Substitutions in an antibody Fv directed against a bacteriophage protein

The target was a bacteriophage protein with the sequence: MAGNLVIVCRDQDADAFYELMQEYGSFQTRLSSTAWYLNMNVVPESLQDEILERLGRYTTVYIFEATSVTYNTIDSNAAETLGTLFGE

The starting Fv, with its heavy (HC) and light (LC) chains each numbered sequentially, was: VH: EVQLVQSGAEVKKPGASVKVSCKASGYTFTSFSMHWVRQAPGQGLEWIGGISLVINIPYYRRKFQGRVTMTADTSTSTVYMELSSLRSEDTAVYYCARIAKIGGYYVQAFAYWGQGTLVTVSS VL: DVQVTQSPSSLSASVGDRVTITCRSSQSSNKETGNNPLSWYLHKPGKAPQLLIYDDSDRLSGVPDRFSGSGSGTDFTLTISSLQPEDFATYYCLQVVVTTATFGQGTKVEIK

All structures and effects on binding described here were predicted by computation, and none was measured.

(1) The first mutant carried LC Thr99Phe, in CDR-L3, where the threonine lay against Arg54 on a target helix. The result was a large predicted loss relative to the starting design, which was retained. The mutant could not be placed on the target with confidence, so its contacts were unknown. A phenyl ring may have been too bulky for a site that accommodated threonine.

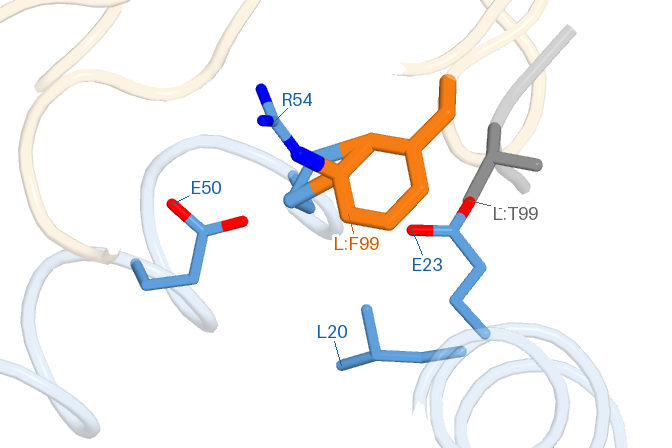
LC Thr99Phe, with the old side chain in gray, the new one in orange and target Leu20, Glu23, Glu50 and Arg54 in blue. Each close-up shows one of several predicted models, with close polar atoms joined by dashes; only those that persist from model to model count as bonds in the text.

(2) LC Val98Leu altered the adjacent residue, which rested on the helical target residues Ala16 and Glu19. The calculation disfavored it, and valine stayed. No reliable model of the complex emerged. Leucine is also hydrophobic but is longer and branches farther from the backbone, which suggested that shape mattered here.

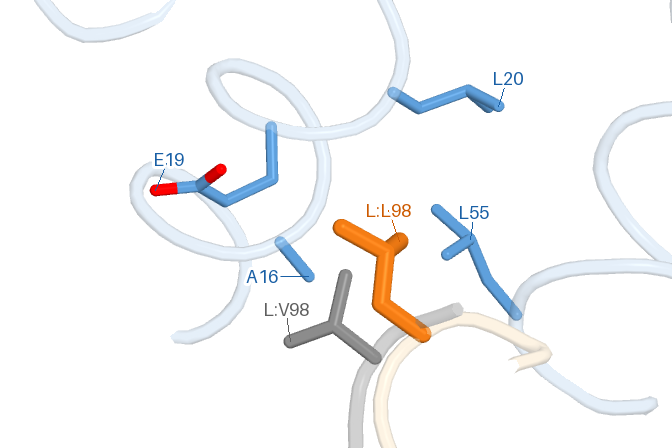
LC Val98Leu beside target Ala16, Glu19, Leu20 and Leu55.

(3) In CDR-L2, LC Asp55Ser replaced an aspartate that formed a salt bridge with Arg57 in a target loop. The substitution was predicted to be harmful and was set aside. Although the mutant's binding geometry was uncertain, serine is short and neutral, and loss of the charge pairing was the simplest explanation.

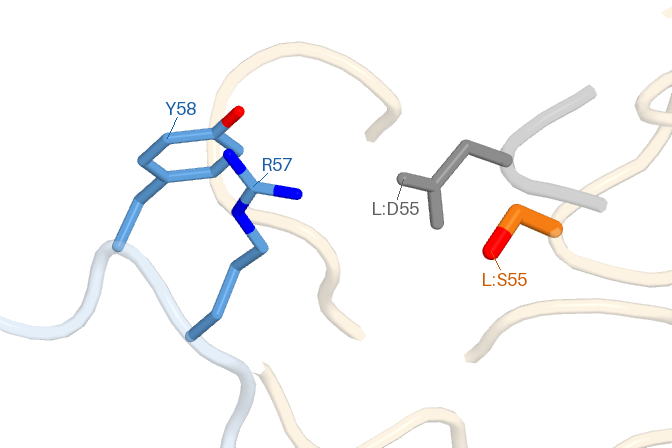
LC Asp55Ser with target Arg57 and Tyr58.

(4) HC Gln108Tyr changed a CDR-H3 glutamine that hydrogen-bonded to the backbone of target Arg54 and lay against target Leu55 and Gly56. It was strongly disfavored by the calculation and was dropped. No dependable structure was obtained, but a rigid ring probably could not reproduce the bond made by a flexible amide at the end of this target helix.

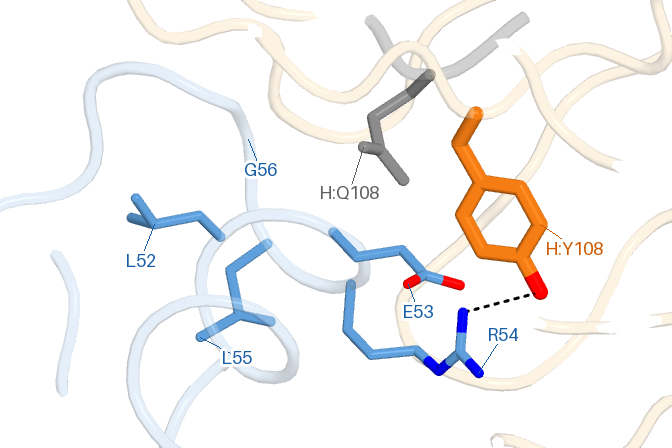
HC Gln108Tyr alongside the target segment from Leu52 to Gly56.

(5) LC Gly34Asn added a side chain to a CDR-L1 position that only grazed target Tyr58. The change was predicted to be harmless but of no benefit, so the starting design remained the best design so far. The asparagine settled against target Tyr58, showing that a fuller contact need not improve predicted binding.

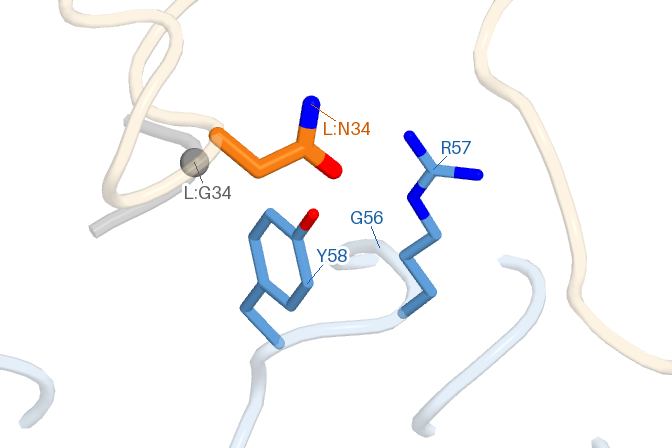
LC Gly34Asn near target Gly56, Arg57 and Tyr58.

(6) LC Asn35Pro replaced the next residue in that loop, an asparagine in marginal contact with target Gln12 and Asp13. Predicted binding was essentially unchanged, and the substitution was not kept. The proline lay against target Tyr58, and LC Lys31 no longer sat near the like charge of target Arg57. These changes were apparently minor or offset by other costs.

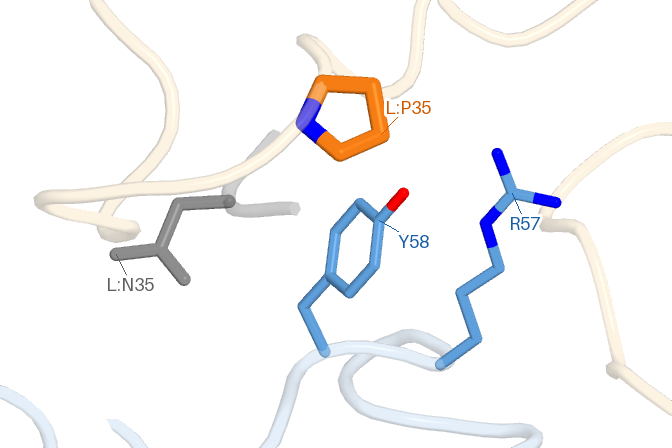
LC Asn35Pro with target Arg57 and Tyr58, the old binder superimposed on the new pose.

(7) HC Ser33Asn, in CDR-H1, exchanged a serine that hydrogen-bonded to target Glu53, partly through a backbone interaction. A predicted gain followed, and this mutant became the best design so far. The asparagine kept the backbone bond, packed against target Glu53 and formed a hydrogen bond to target Glu50, one helical turn away. The longer polar side chain probably helped by engaging both glutamates. LC Lys31 also ceased to lie near target Arg57, although the same relief had brought no net gain in mutant 6.

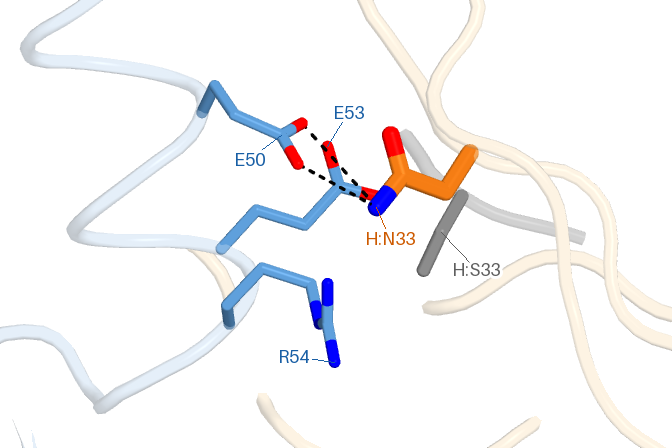
HC Ser33Asn with target Glu50, Glu53 and Arg54.

(8) On this new background, HC Tyr59Asn removed a CDR-H2 ring that rested against target Glu23 and Arg54. The calculation strongly disfavored the mutant, and tyrosine was retained. The complex could not be modelled with confidence. Asparagine presumably lacked the reach and flat surface needed to pack along these long target side chains.

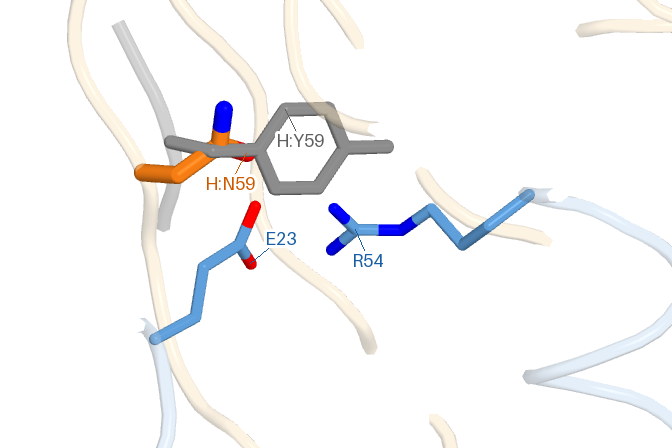
HC Tyr59Asn beside target Glu23 and Arg54.

(9) HC Tyr59Phe took only the hydroxyl from the same tyrosine, the neighbor of target Glu23 and Arg54. This substitution was predicted to be neutral and was not carried forward. Phenylalanine still lay against target Arg54 but no longer against Glu23, implying that the ring on the arginine supplied most of what this position contributed.

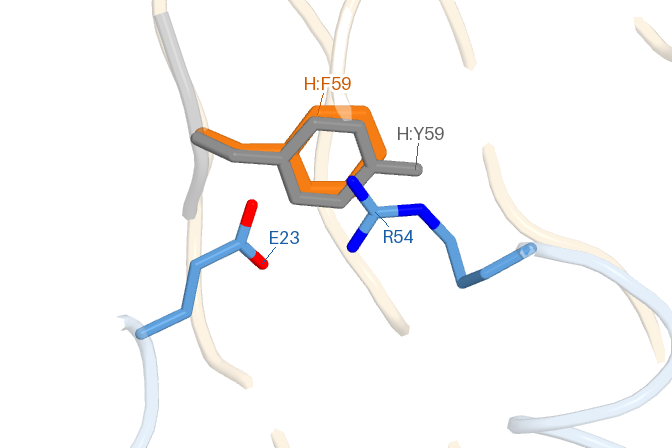
HC Tyr59Phe beside target Glu23 and Arg54.

(10) Also in CDR-H2, HC Ile57Pro replaced an isoleucine that packed against target Tyr24. A large predicted loss ruled it out. The proline made no lasting contact with the target, and the effect spread: HC Val54 lost its contact with target Glu50, and HC Tyr59 its contact with target Glu23. Besides removing hydrophobic packing, proline probably reshaped the loop by restricting its backbone.

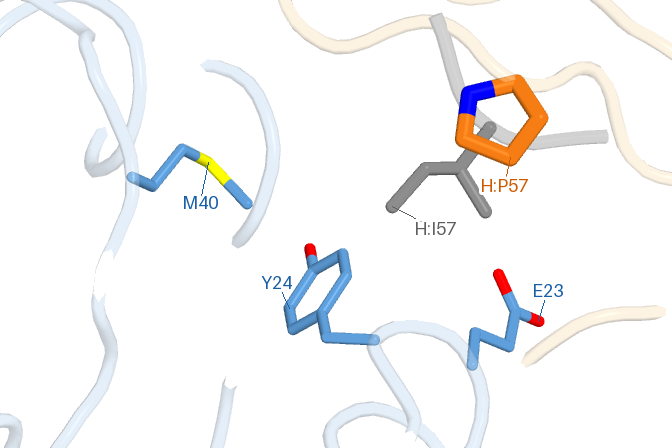
HC Ile57Pro with target Glu23, Tyr24 and Met40.

(11) HC Gln108Glu converted an amide to a carboxylate where, in the best design so far, glutamine hydrogen-bonded to the backbone of target Arg54 and Gly56. It was predicted to be very harmful and was discarded. Its contacts could not be established. Glutamate matches glutamine in size but cannot donate a side-chain hydrogen bond to a backbone carbonyl. Together with the tyrosine mutant, this pointed to a need for a precisely placed donor.

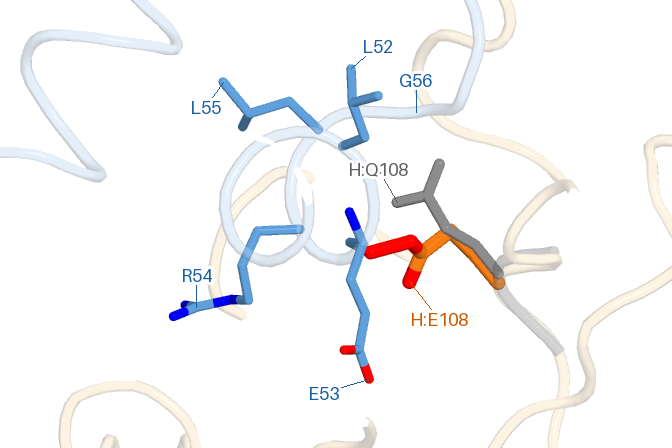
HC Gln108Glu alongside the target segment from Leu52 to Gly56.

(12) LC Thr99Tyr changed the CDR-L3 threonine, which now lay against target Glu19 and Glu23. The predicted loss was large, and threonine stayed. As with phenylalanine, no trustworthy arrangement of the complex was found. Having a hydroxyl did not rescue the aromatic ring, consistent with a shortage of space.

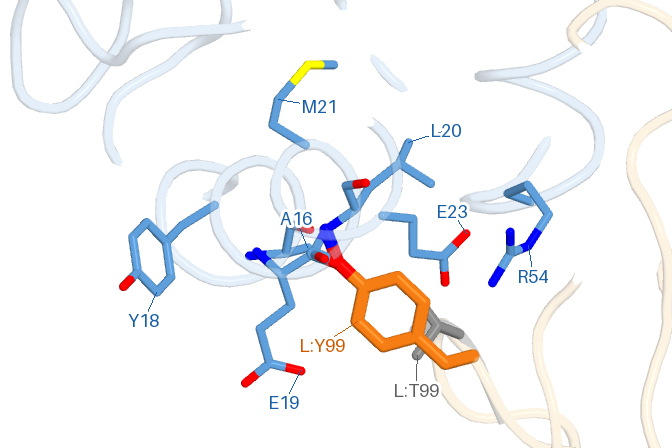
LC Thr99Tyr among target residues including Glu19, Leu20, Glu23 and Arg54.

(13) LC Thr99Asp put a residue of similar size in place of the same threonine, next to target Glu19 and Glu23. The calculation strongly disfavored it, leaving the best design so far unchanged. The new carboxylate sat close to both glutamates, and HC Val54 lost its packing against target Glu50. Charge repulsion was the likely cause, so small size alone seemed insufficient here.

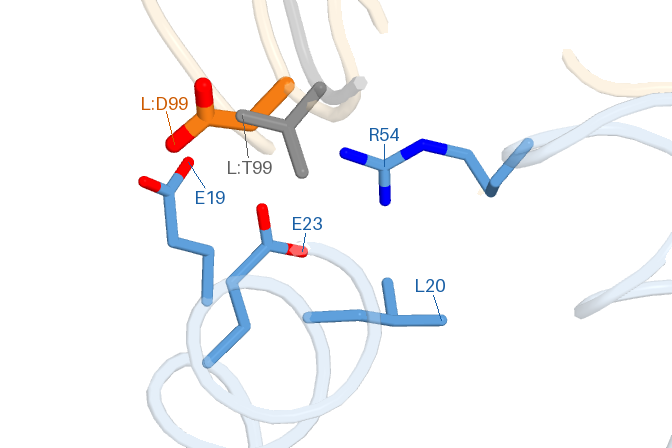
LC Thr99Asp with target Glu19, Leu20, Glu23 and Arg54.

(14) In CDR-H3, HC Ile99Leu exchanged an isoleucine lying against target Glu53 for its isomer. The substitution was predicted to be helpful and joined HC Ser33Asn in the best design so far. Leucine touched the same glutamate, so the contacts did not explain the gain. Its different branching may have allowed a more comfortable fit.

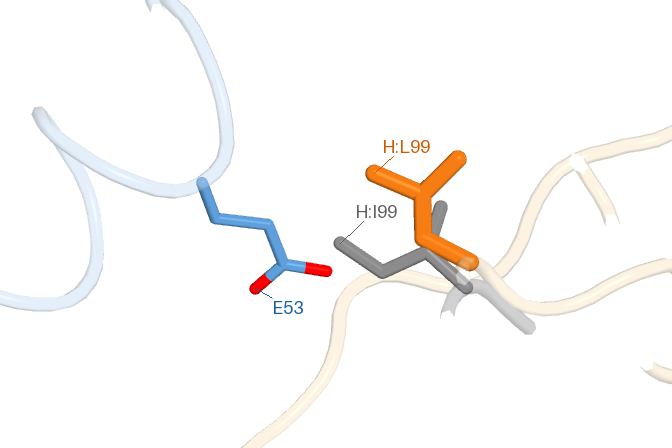
HC Ile99Leu next to target Glu53.

(15) HC Tyr59Asn was made again, now with HC Leu99 present and the tyrosine still against target Glu23 and Arg54. Once more it gave a large predicted loss and was rejected. The placement of the Fv was again uncertain, and the apparent need for a ring had survived the change in CDR-H3.

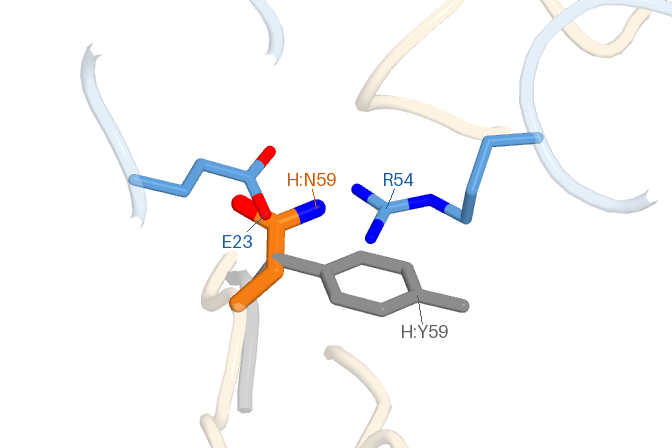
HC Tyr59Asn with target Glu23 and Arg54.

(16) HC Ile55Thr introduced a smaller, more polar residue into CDR-H2, where isoleucine contacted target Tyr24, Met40, Val42 and Glu50. The calculation favored this mutant, which became the best design so far. Threonine retained only the contact with target Met40, and LC Thr99 lost its contact with target Glu23. This reduced packing did not account for the gain. The isoleucine may have been crowded, or a polar group may have been better suited to the vicinity of target Glu50.

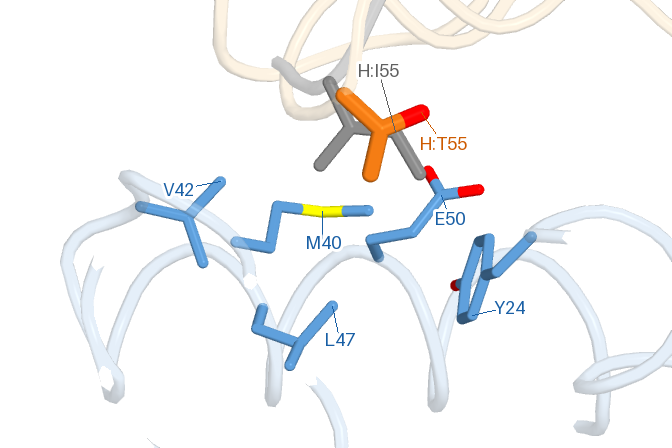
HC Ile55Thr with target Tyr24, Met40, Val42, Leu47 and Glu50.

(17) HC Tyr59Lys substituted a flexible, positively charged side chain for the ring that contacted target Glu23 and Arg54. It was predicted to be very harmful and was not adopted. Lysine kept the contact with target Glu23 and lost that with Arg54, the reverse of the tolerated phenylalanine. This supported the importance of aromatic packing on the arginine, which may also have repelled the lysine.

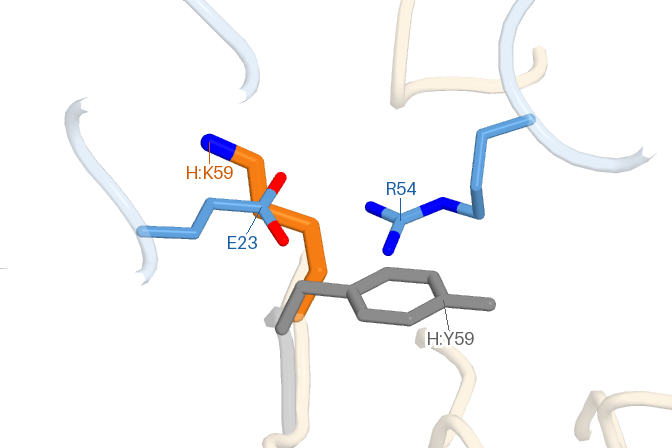
HC Tyr59Lys beside target Glu23 and Arg54.

(18) HC Val107Ile enlarged a CDR-H3 residue that had no persistent contact with the target. The calculation showed no appreciable change, and valine was kept. Isoleucine merely brushed target Arg57, probably too lightly to matter.

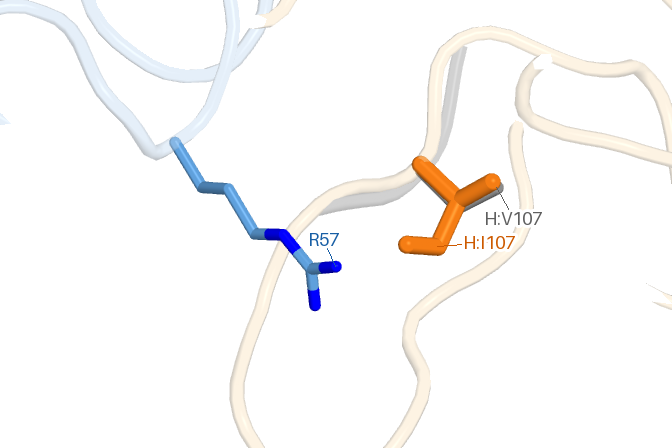
HC Val107Ile near target Arg57.

The best design overall was mutant 16, which combined HC Ser33Asn, HC Ile55Thr and HC Ile99Leu with an unchanged light chain. It showed a large predicted gain over the starting Fv, and its interface was modelled with confidence.

Its sequence was: VH: EVQLVQSGAEVKKPGASVKVSCKASGYTFTSFNMHWVRQAPGQGLEWIGGISLVTNIPYYRRKFQGRVTMTADTSTSTVYMELSSLRSEDTAVYYCARLAKIGGYYVQAFAYWGQGTLVTVSS VL: DVQVTQSPSSLSASVGDRVTITCRSSQSSNKETGNNPLSWYLHKPGKAPQLLIYDDSDRLSGVPDRFSGSGSGTDFTLTISSLQPEDFATYYCLQVVVTTATFGQGTKVEIK

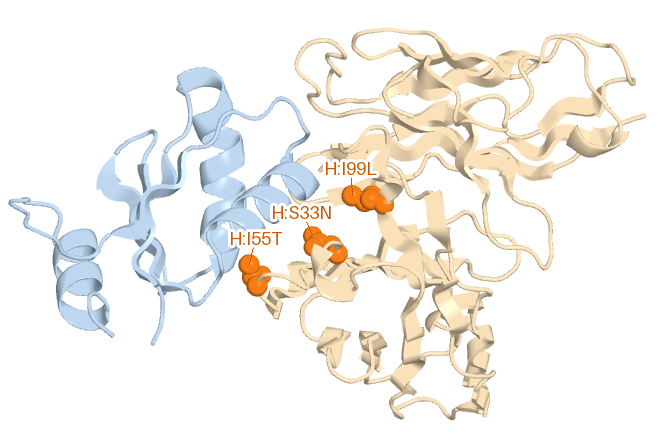
The whole final complex, with the target in pale blue, the binder in pale orange and the side chains that differ from the start as orange spheres.

Taken together, the predictions favored a binder that engaged the target helix bearing Glu50, Glu53 and Arg54 through both hydrogen bonds and packing. Asparagine was preferred to serine at HC 33, where it reached both glutamates, and leucine to isoleucine at HC 99. HC 59 appeared to need an aromatic ring, either tyrosine or phenylalanine, against target Arg54, and HC 108 a glutamine bonded to that arginine's backbone. HC Ser52, HC Val54 and HC Tyr106 also contacted this helix, and HC Tyr105 lay against target Arg57, but these positions were not varied.

Around this center, the calculations favored isoleucine at HC 57 against target Tyr24, threonine at HC 55 against target Met40, and compact, uncharged residues in CDR-L3, namely LC Val98 and LC Thr99. Aspartate was preferred to serine at LC 55, although its initial salt bridge to target Arg57 was not among the final contacts. Added contacts from LC 34, LC 35 or HC 107 brought no predicted benefit. The changes to avoid, according to the predictions, were larger side chains at LC 98 or LC 99, a negative charge at LC 99, glutamate or tyrosine at HC 108, proline at HC 57, and removal of the ring at HC 59.